Side-chain changes in a nanobody designed against an ArsR/SmtB family transcription factor

The target, an ArsR/SmtB family transcription factor from Myxococcaceae: MKVIPSTLADVFKALSDEHRLKMLDFIATKDPDACRTGEGICACDVQDFIGLAQPTVSQHLRILVDAGLLDVERRGKWNYYTLNAKGFTSAQKALEHFQTLAPSTRKLRPAS

The starting nanobody, numbered sequentially along its chain: EVQLVESGGGLVQAGGSLRLSCVASGITSIYGYMAWYRQPPGNERDWVATIGLINTYYADSVKGRFTVSRDNAKNTLYLQMNSLEPEDTATYYCWDRARKIWGQGTLVTVSS

In silico complex, binder last:
């Protein structure tokens, strides 16, 4: 069990993987009622979509949970995954910070 | 105001191909959930394809024949339609989920 909050770098590391981005997008867009149990998105649904071996899928999901990007809820024998909106806040604010300080579509002022 | 404008429809013989475009104006990007729907003459609007951030989904009737894609630099959603059949005859609409807006539609007629 992780008791230390994820760092900003941990969040960006978790997002820096093509498979994990596809898993996040799947969890965000798949109708949970159309999944295997009809009660949410389980690891098996993610595995079916992504086509990777079960240990690999489990490792990716754990990385996303540990980074605070996914919530997991055990109900009976199934683990169900949902996006954790608060987990994205630090990355969103960091990106907004840089975006705000970058030169706009207006041209940079002359150096002199 | 944000508007979606579809184009690329027309008359095509069975077995032919068309590429539909949906250009978004009044915004800087079309990130997020967008979809194509179609309304056959005298029928209800049916779902065709969805594109999320990176994932795509297709109705069974078009899998393997249609491809949805997005060019964020041009704010344009595409639908490549191959191996067209008379049953594909419909008005095709794009849908932007985030903004909850529809385009005006573009008519595709597939002749036998």

All structures and binding outcomes here come from computation, not from measurement.

With the starting design as the reference, what do L53R and N55M do in the binder's CDR2? L53 makes a backbone hydrogen bond to target D25. N55 hydrogen-bonds to D25 and the backbone of target K22, and packs against D25 and F49.

Prediction: The candidate is predicted to bind worse. It has no reliable pose, so its contacts are unknown. Methionine cannot reproduce asparagine's side-chain hydrogen bonds, but neither change can be blamed individually.

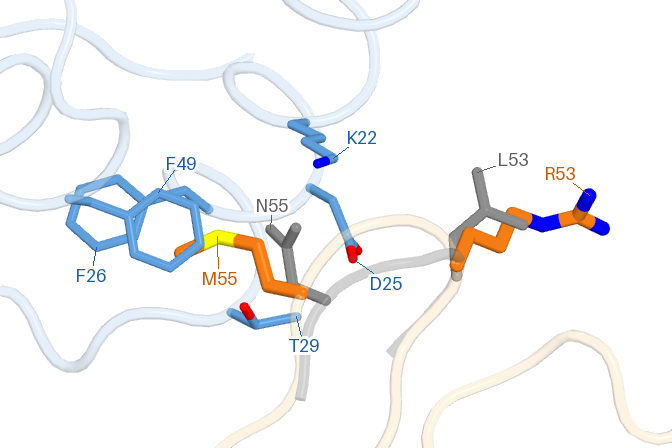
N55M and L53R overlaid on the reference pose near target K22, D25 and F49, with old side chains gray, new ones orange and target residues blue. Here and below, any dashes link polar atoms that lie close in one sampled model; a bond that most other predictions lack is treated as absent in the text.

What if the binder takes N55Q and Y57Q? N55 bonds to target K22 and D25, while Y57, also in CDR2, lies against target T29 and hydrogen-bonds to it.

Prediction: This pair is inferior by the score and does not dock convincingly. Glutamine keeps an amide at 55 but extends its reach, and it removes the ring at 57. Either could disturb the fit.

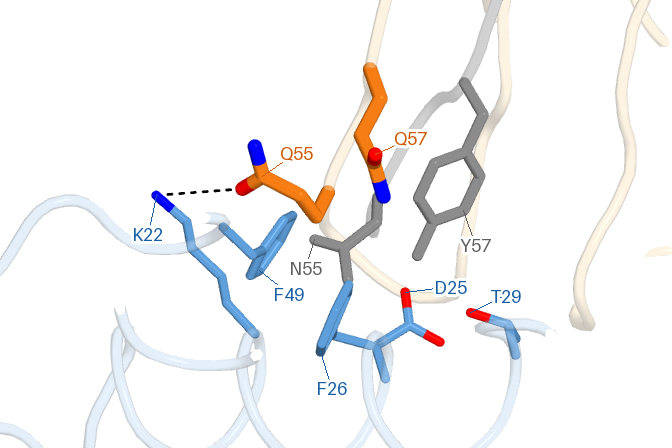
N55Q and Y57Q with target K22, D25, F26, T29 and F49.

How do N55Y and Y57K fare at the same binder positions, where the reference touches target K22, D25, T29 and F49?

Prediction: Binding is predicted to be worse, again with an uncertain pose. A bulky ring at 55 and a flexible cation at 57 may together fit this surface poorly.

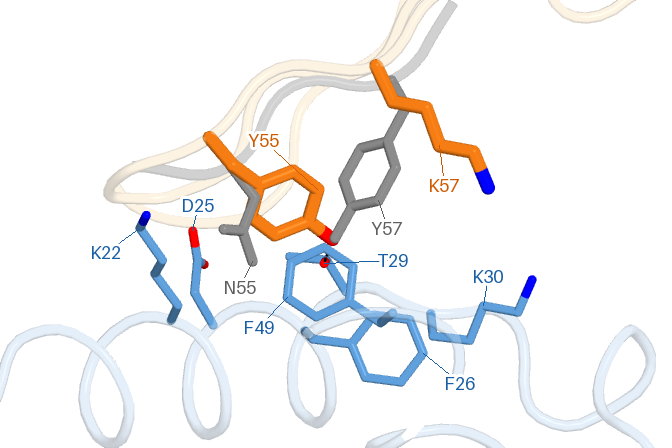
N55Y and Y57K with target residues including D25, T29, K30 and F49.

What follows from G32T and Y33N in the binder's CDR1? G32 has no persistent target contact, and Y33 rests on target T29.

Prediction: The candidate is predicted to bind better and becomes the reference. T32 makes no lasting contact, and N33 still rests on T29. Elsewhere, binder R97 gains a hydrogen bond to the T29 backbone, while N55 loses one of its bonds to D25. A smaller residue at 33 may let CDR3 approach, although threonine could also help by restraining CDR1.

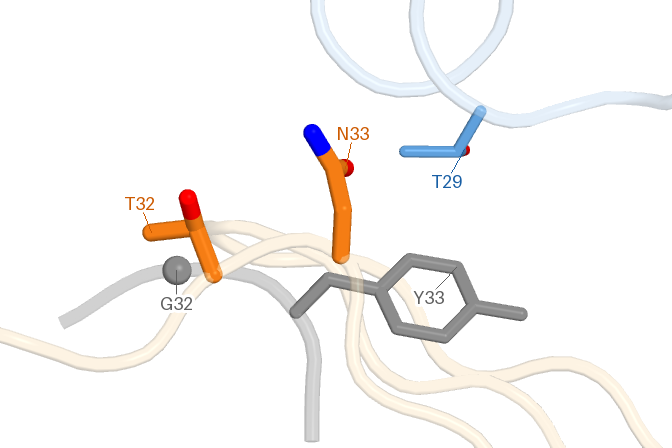
Y33N and G32T with target T29.

What is the effect of I30E in CDR1 with I54F in CDR2? Binder I30 has no regular contact with the target. I54 packs against target L21 and K22 and makes a backbone hydrogen bond to D25.

Prediction: By the score this candidate is inferior, and its placement is unclear. Phenylalanine is chemically reasonable beside leucine and the carbon chain of lysine, but the surrounding loop may not accommodate it here.

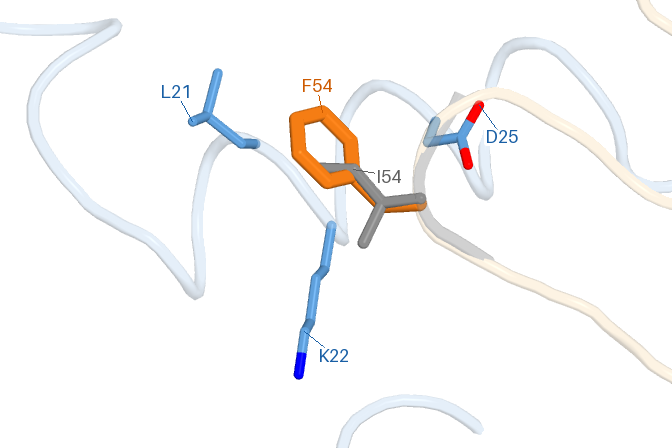
I54F with target L21, K22 and D25.

Suppose I54F is paired with R97Y in CDR3. Binder I54 sits on target L21 and K22, and R97 hydrogen-bonds to the backbone of target T29. What happens?

Prediction: The pair is predicted to bind worse, and no dependable pose emerges. Replacing R97 may cost its backbone bond, with the new rings unable to compensate in this setting.

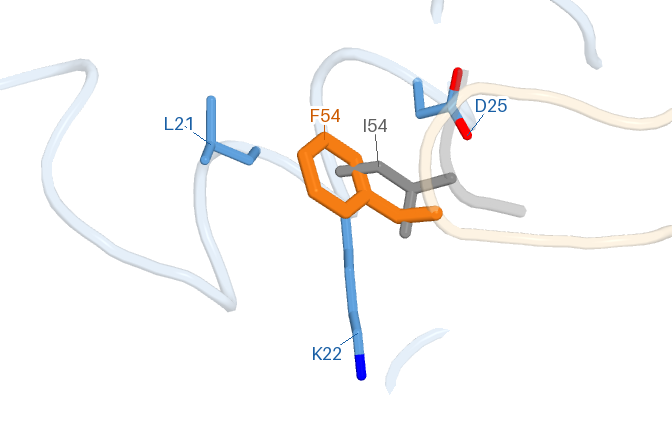
I54F beside target L21, K22 and D25.

What about I30E with N55M? Binder I30 makes no steady contact, whereas N55 hydrogen-bonds to target K22 and D25 and packs against D25 and F49.

Prediction: The result is inferior by the score, with docking unresolved. As in the first candidate, methionine may need different neighbours to make up for the lost amide, though it is not tested alone.

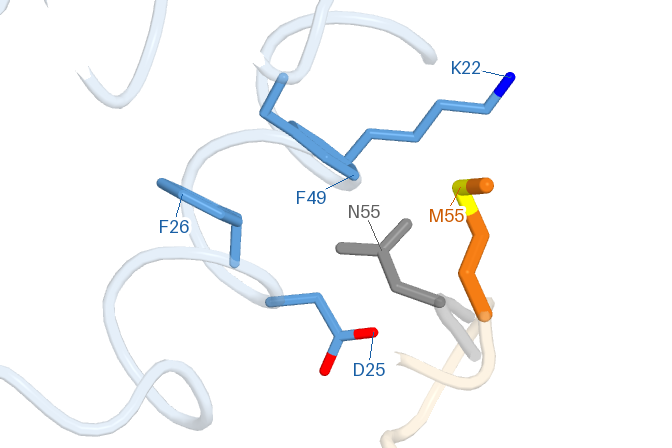
N55M with target K22, D25, F26 and F49.

How does the binder respond to I54F, N55M, Y57R and R97Y together? I54 covers target L21 and K22, and N55 touches K22, D25 and F49. Y57 now lies against target F26 and F49, and both Y57 and R97 hydrogen-bond to T29.

Prediction: This combination is predicted to bind better, and all four changes enter the reference. The pose shifts. F54 packs against target L21, K22 and D25 and keeps the backbone bond, while M55 lies on D25 and F49. R57 retains the contacts with F26 and F49 and forms a salt bridge with target D31. Y97 rests on T29, and both it and binder T50 hydrogen-bond to D31.

Three of these changes appeared in inferior candidates, so their value seems to depend on context. Arginine can lie against aromatic rings while reaching an acid, and may help the loop settle where the other side chains fit. Y57R is not isolated, however, so the credit belongs to the set.

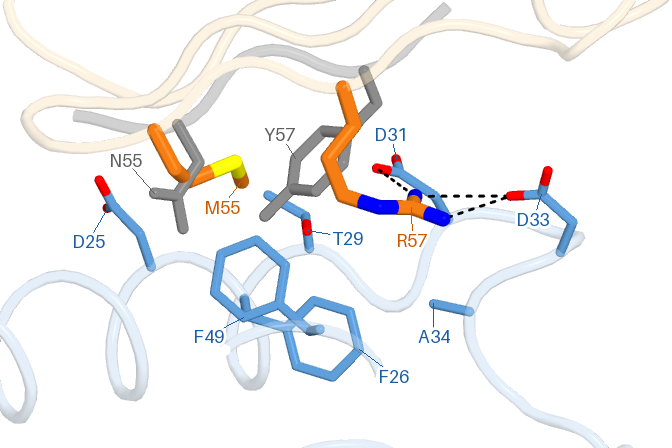
Y57R and N55M with target residues including D25, F26, D31 and F49.

What comes of S29V in CDR1 and R99S in CDR3, two binder positions without sustained target contact?

Prediction: The candidate is superior by the score and replaces the reference. Neither new residue engages the target steadily, but binder M55 gains a backbone hydrogen bond to target D25. An indirect effect on loop shape is possible, though the contacts do not reveal the cause.

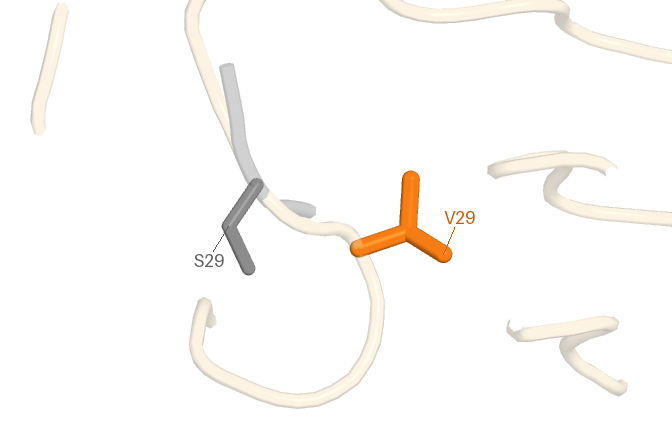
S29V, with the old binder overlaid on the new pose and no target residue near enough to draw.

What do N33V and Y97H do? Binder N33 now hydrogen-bonds to target D25, and both N33 and Y97 pack against target T29.

Prediction: Worse binding is predicted. V33 keeps the T29 contact but has no polar group for D25. H97 only grazes target A28 and T29, and binder T50 loses its packing on T29. The missing bond and thinner cover over T29 could both contribute.

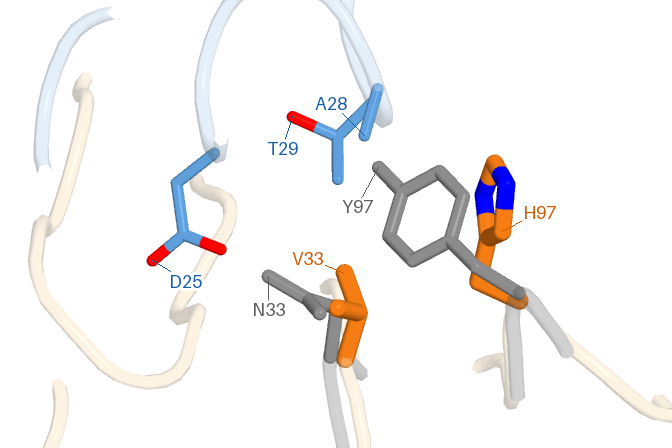
N33V and Y97H with target D25, A28 and T29.

How does CDR2 respond to G52D, L53I, F54G and R57Y? Binder G52 skims target D25, L53 and F54 make backbone bonds to it, and F54 covers L21 and K22. R57 lies on target F26 and F49 and bonds to T29, close to the like charge of K30.

Prediction: The candidate is far inferior by the score and has no credible pose. Glycine removes the side chain covering L21, and aspartate would put a negative charge near D25. Both are plausible costs, but the four changes cannot be separated.

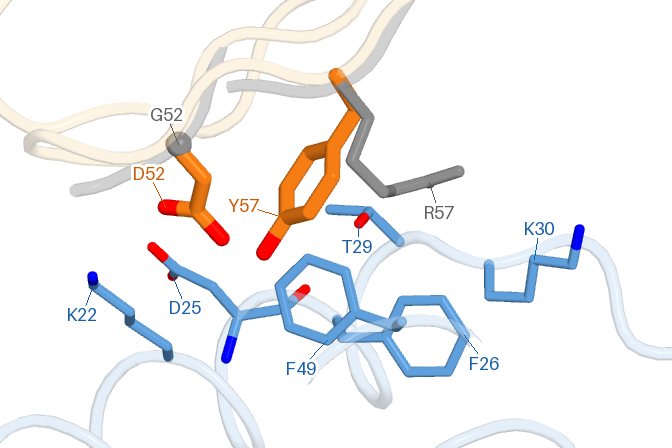
R57Y and G52D overlaid on the reference pose near target D25, F26, K30 and F49.

What is the result of I30E in CDR1 with T56I in CDR2? Neither binder residue makes a lasting target contact.

Prediction: This candidate is predicted to bind better, and both changes are carried forward. E30 and I56 also lack steady contacts, so the interface does not explain the gain. Its presence here shows that I30E need not have been the problem in its earlier pairings.

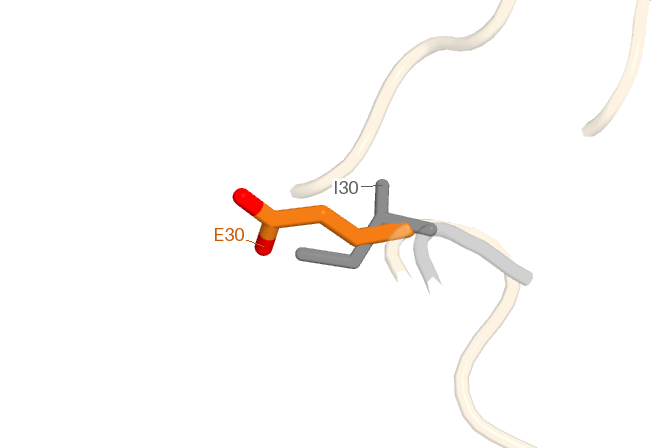
I30E, with no target residue close enough to show.

What happens with L53Y and F54D? Both binder residues make backbone hydrogen bonds to target D25, and F54 packs against L21, K22 and D25.

Prediction: The pair is predicted to bind far worse, with no trustworthy placement. Aspartate at 54 would give up nonpolar packing and bring a carboxylate near target D25, a likely penalty even with K22 nearby. The role of Y53 is unknown.

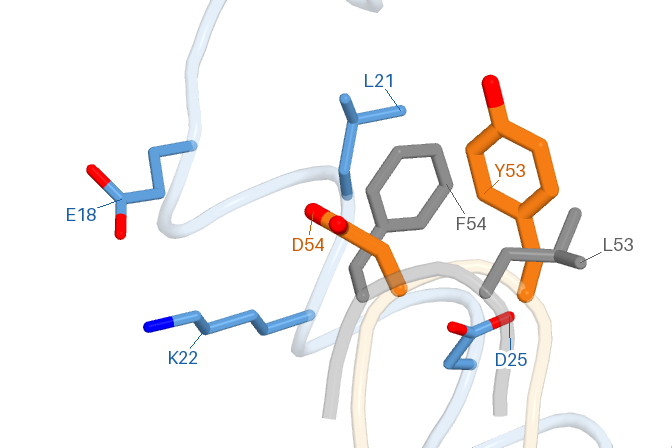
F54D and L53Y with target E18, L21, K22 and D25.

How do T50N and L53F compare with the reference, in which binder T50 packs on target T29 and the L53 backbone bonds to D25?

Prediction: They are far inferior by the score. N50 trades packing for a hydrogen bond to T29, and F53 keeps its backbone bond, but binder M55 loses its own to D25. The new polar contact apparently cannot make up for a loosened CDR2.

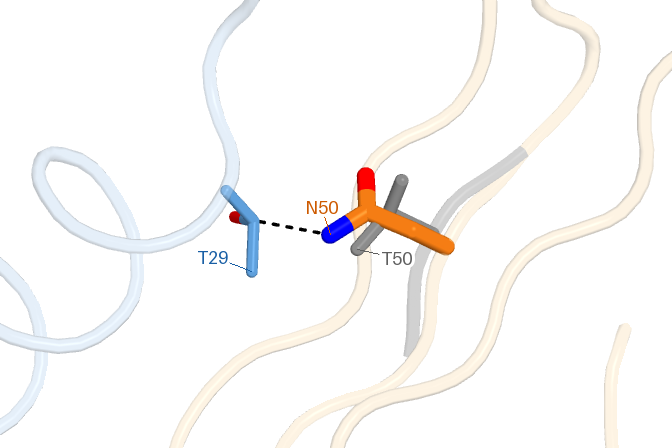
T50N with target T29.

What do F54M and M55E bring? Binder F54 covers target L21, K22 and D25, M55 covers K22, D25 and F49, and both make backbone bonds to D25.

Prediction: Much worse binding is predicted. M54 keeps its backbone bond and packs against target E18, L21 and K22. E55 forms a salt bridge with K22 and still touches F49, but loses both its packing and its bond to D25. Repulsion from D25 may outweigh the attraction to K22, and losing the ring at 54 may add to the cost.

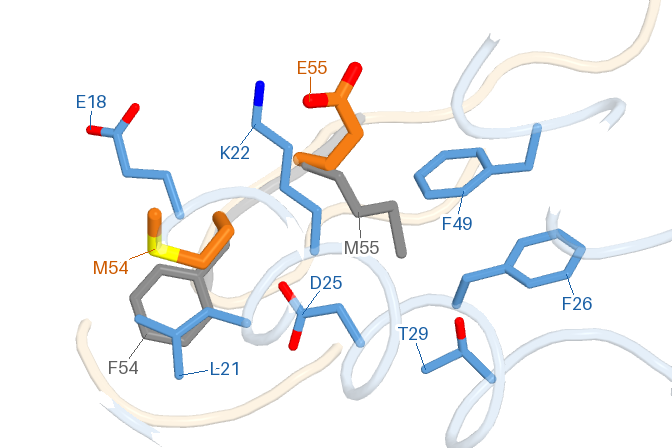
M55E and F54M with target residues including E18, K22, D25 and F49.

What if the binder takes F54V and Y97L? F54 lies against target L21, K22 and D25, and Y97 against T29.

Prediction: By the score, the candidate is far inferior. V54 and L97 touch the same target residues as before. Binder M55 even gains packing on T29, and R57 a bond to its backbone, but N33 loses its hydrogen bond to D25. That loss, or the smaller surface of the aliphatic side chains, may account for the drop.

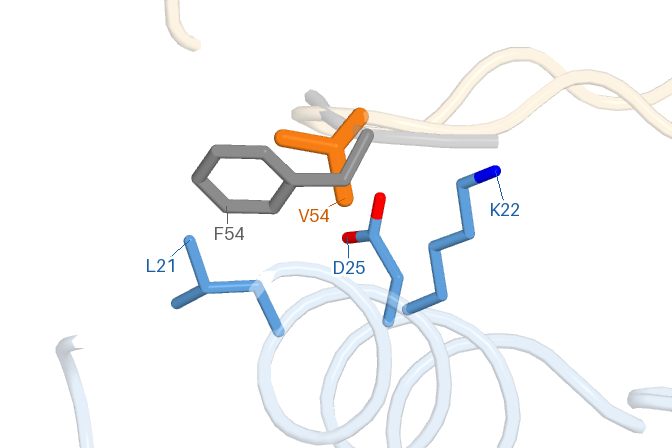
F54V with target L21, K22 and D25.

What is the outcome of L53D with Y97F? Binder L53 supplies a backbone bond to target D25, and Y97 rests on T29.

Prediction: This candidate is predicted to bind far worse. F97 preserves the packing on T29, but D53 hardly reaches D25, and the backbone bonds from both 53 and 55 disappear. Repulsion between the aspartates is a likely cause, though loss of the tyrosine hydroxyl is not tested separately.

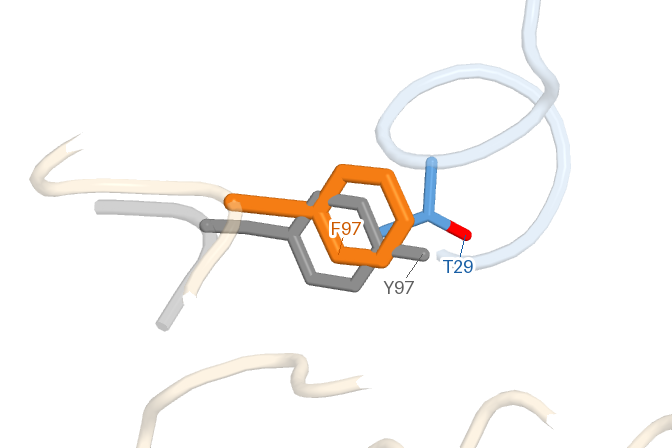
Y97F with target T29.

How do G52N, L53H, F54Y and R57Y fare? Binder G52 brushes target D25, L53 and F54 bond to it through their backbones, and F54 covers L21 and K22. R57 packs against target F26 and F49, near K30.

Prediction: The set is far inferior by the score, and its pose is undetermined. A side chain at 52 may crowd the approach to D25. Tyrosine at 57, acceptable in the starting loop, may not suit the remodelled one, but no single cause is established.

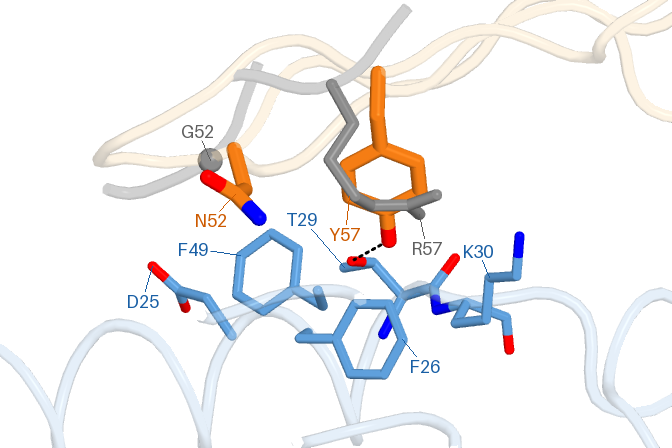
R57Y and G52N with target D25, F26, T29, K30 and F49.

The best design overall is the candidate that introduced I30E and T56I. It also carries S29V, G32T, Y33N, I54F, N55M, Y57R, R97Y and R99S. It is predicted to bind far better than the starting design, and its modelled interface is confident.

Its sequence: EVQLVESGGGLVQAGGSLRLSCVASGITVEYTNMAWYRQPPGNERDWVATIGLFMIRYADSVKGRFTVSRDNAKNTLYLQMNSLEPEDTATYYCWDYASKIWGQGTLVTVSS

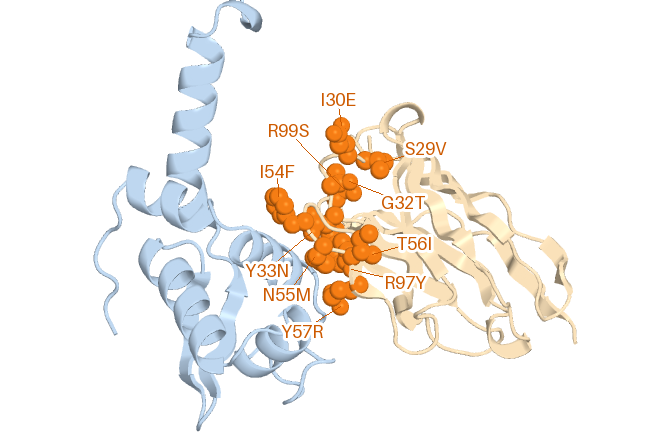
The final complex, with the target pale blue, the binder pale orange and side chains that differ from the start as orange spheres.

The predictions favor a binder that surrounds target D25 with hydrogen bonds and covers the helical surface around it. The backbone at binder 53, 54 and 55 supplies these bonds, together with asparagine at 33. Glycine at 52 and leucine at 53 are best retained, since every candidate replacing either is inferior by the score.

For packing, the predictions favor phenylalanine at binder 54 over target L21 and K22, methionine at 55 against K22 and F49, and arginine at 57 along F26 and F49. Target T29 is best covered by binder N33, T50 and the ring of Y97. The residues at 54, 55, 57 and 97 are favored as a group. Arginine is tolerated near target K30, and its salt bridge to D31 is absent from the final model.

The predictions argue against acidic side chains at binder 52 through 55, beside target D25, and against shrinking the rings at 54 and 97, although these changes are always tested in combination. An added hydrogen bond or salt bridge is no assurance of better predicted binding when a bond to D25 is lost along with it.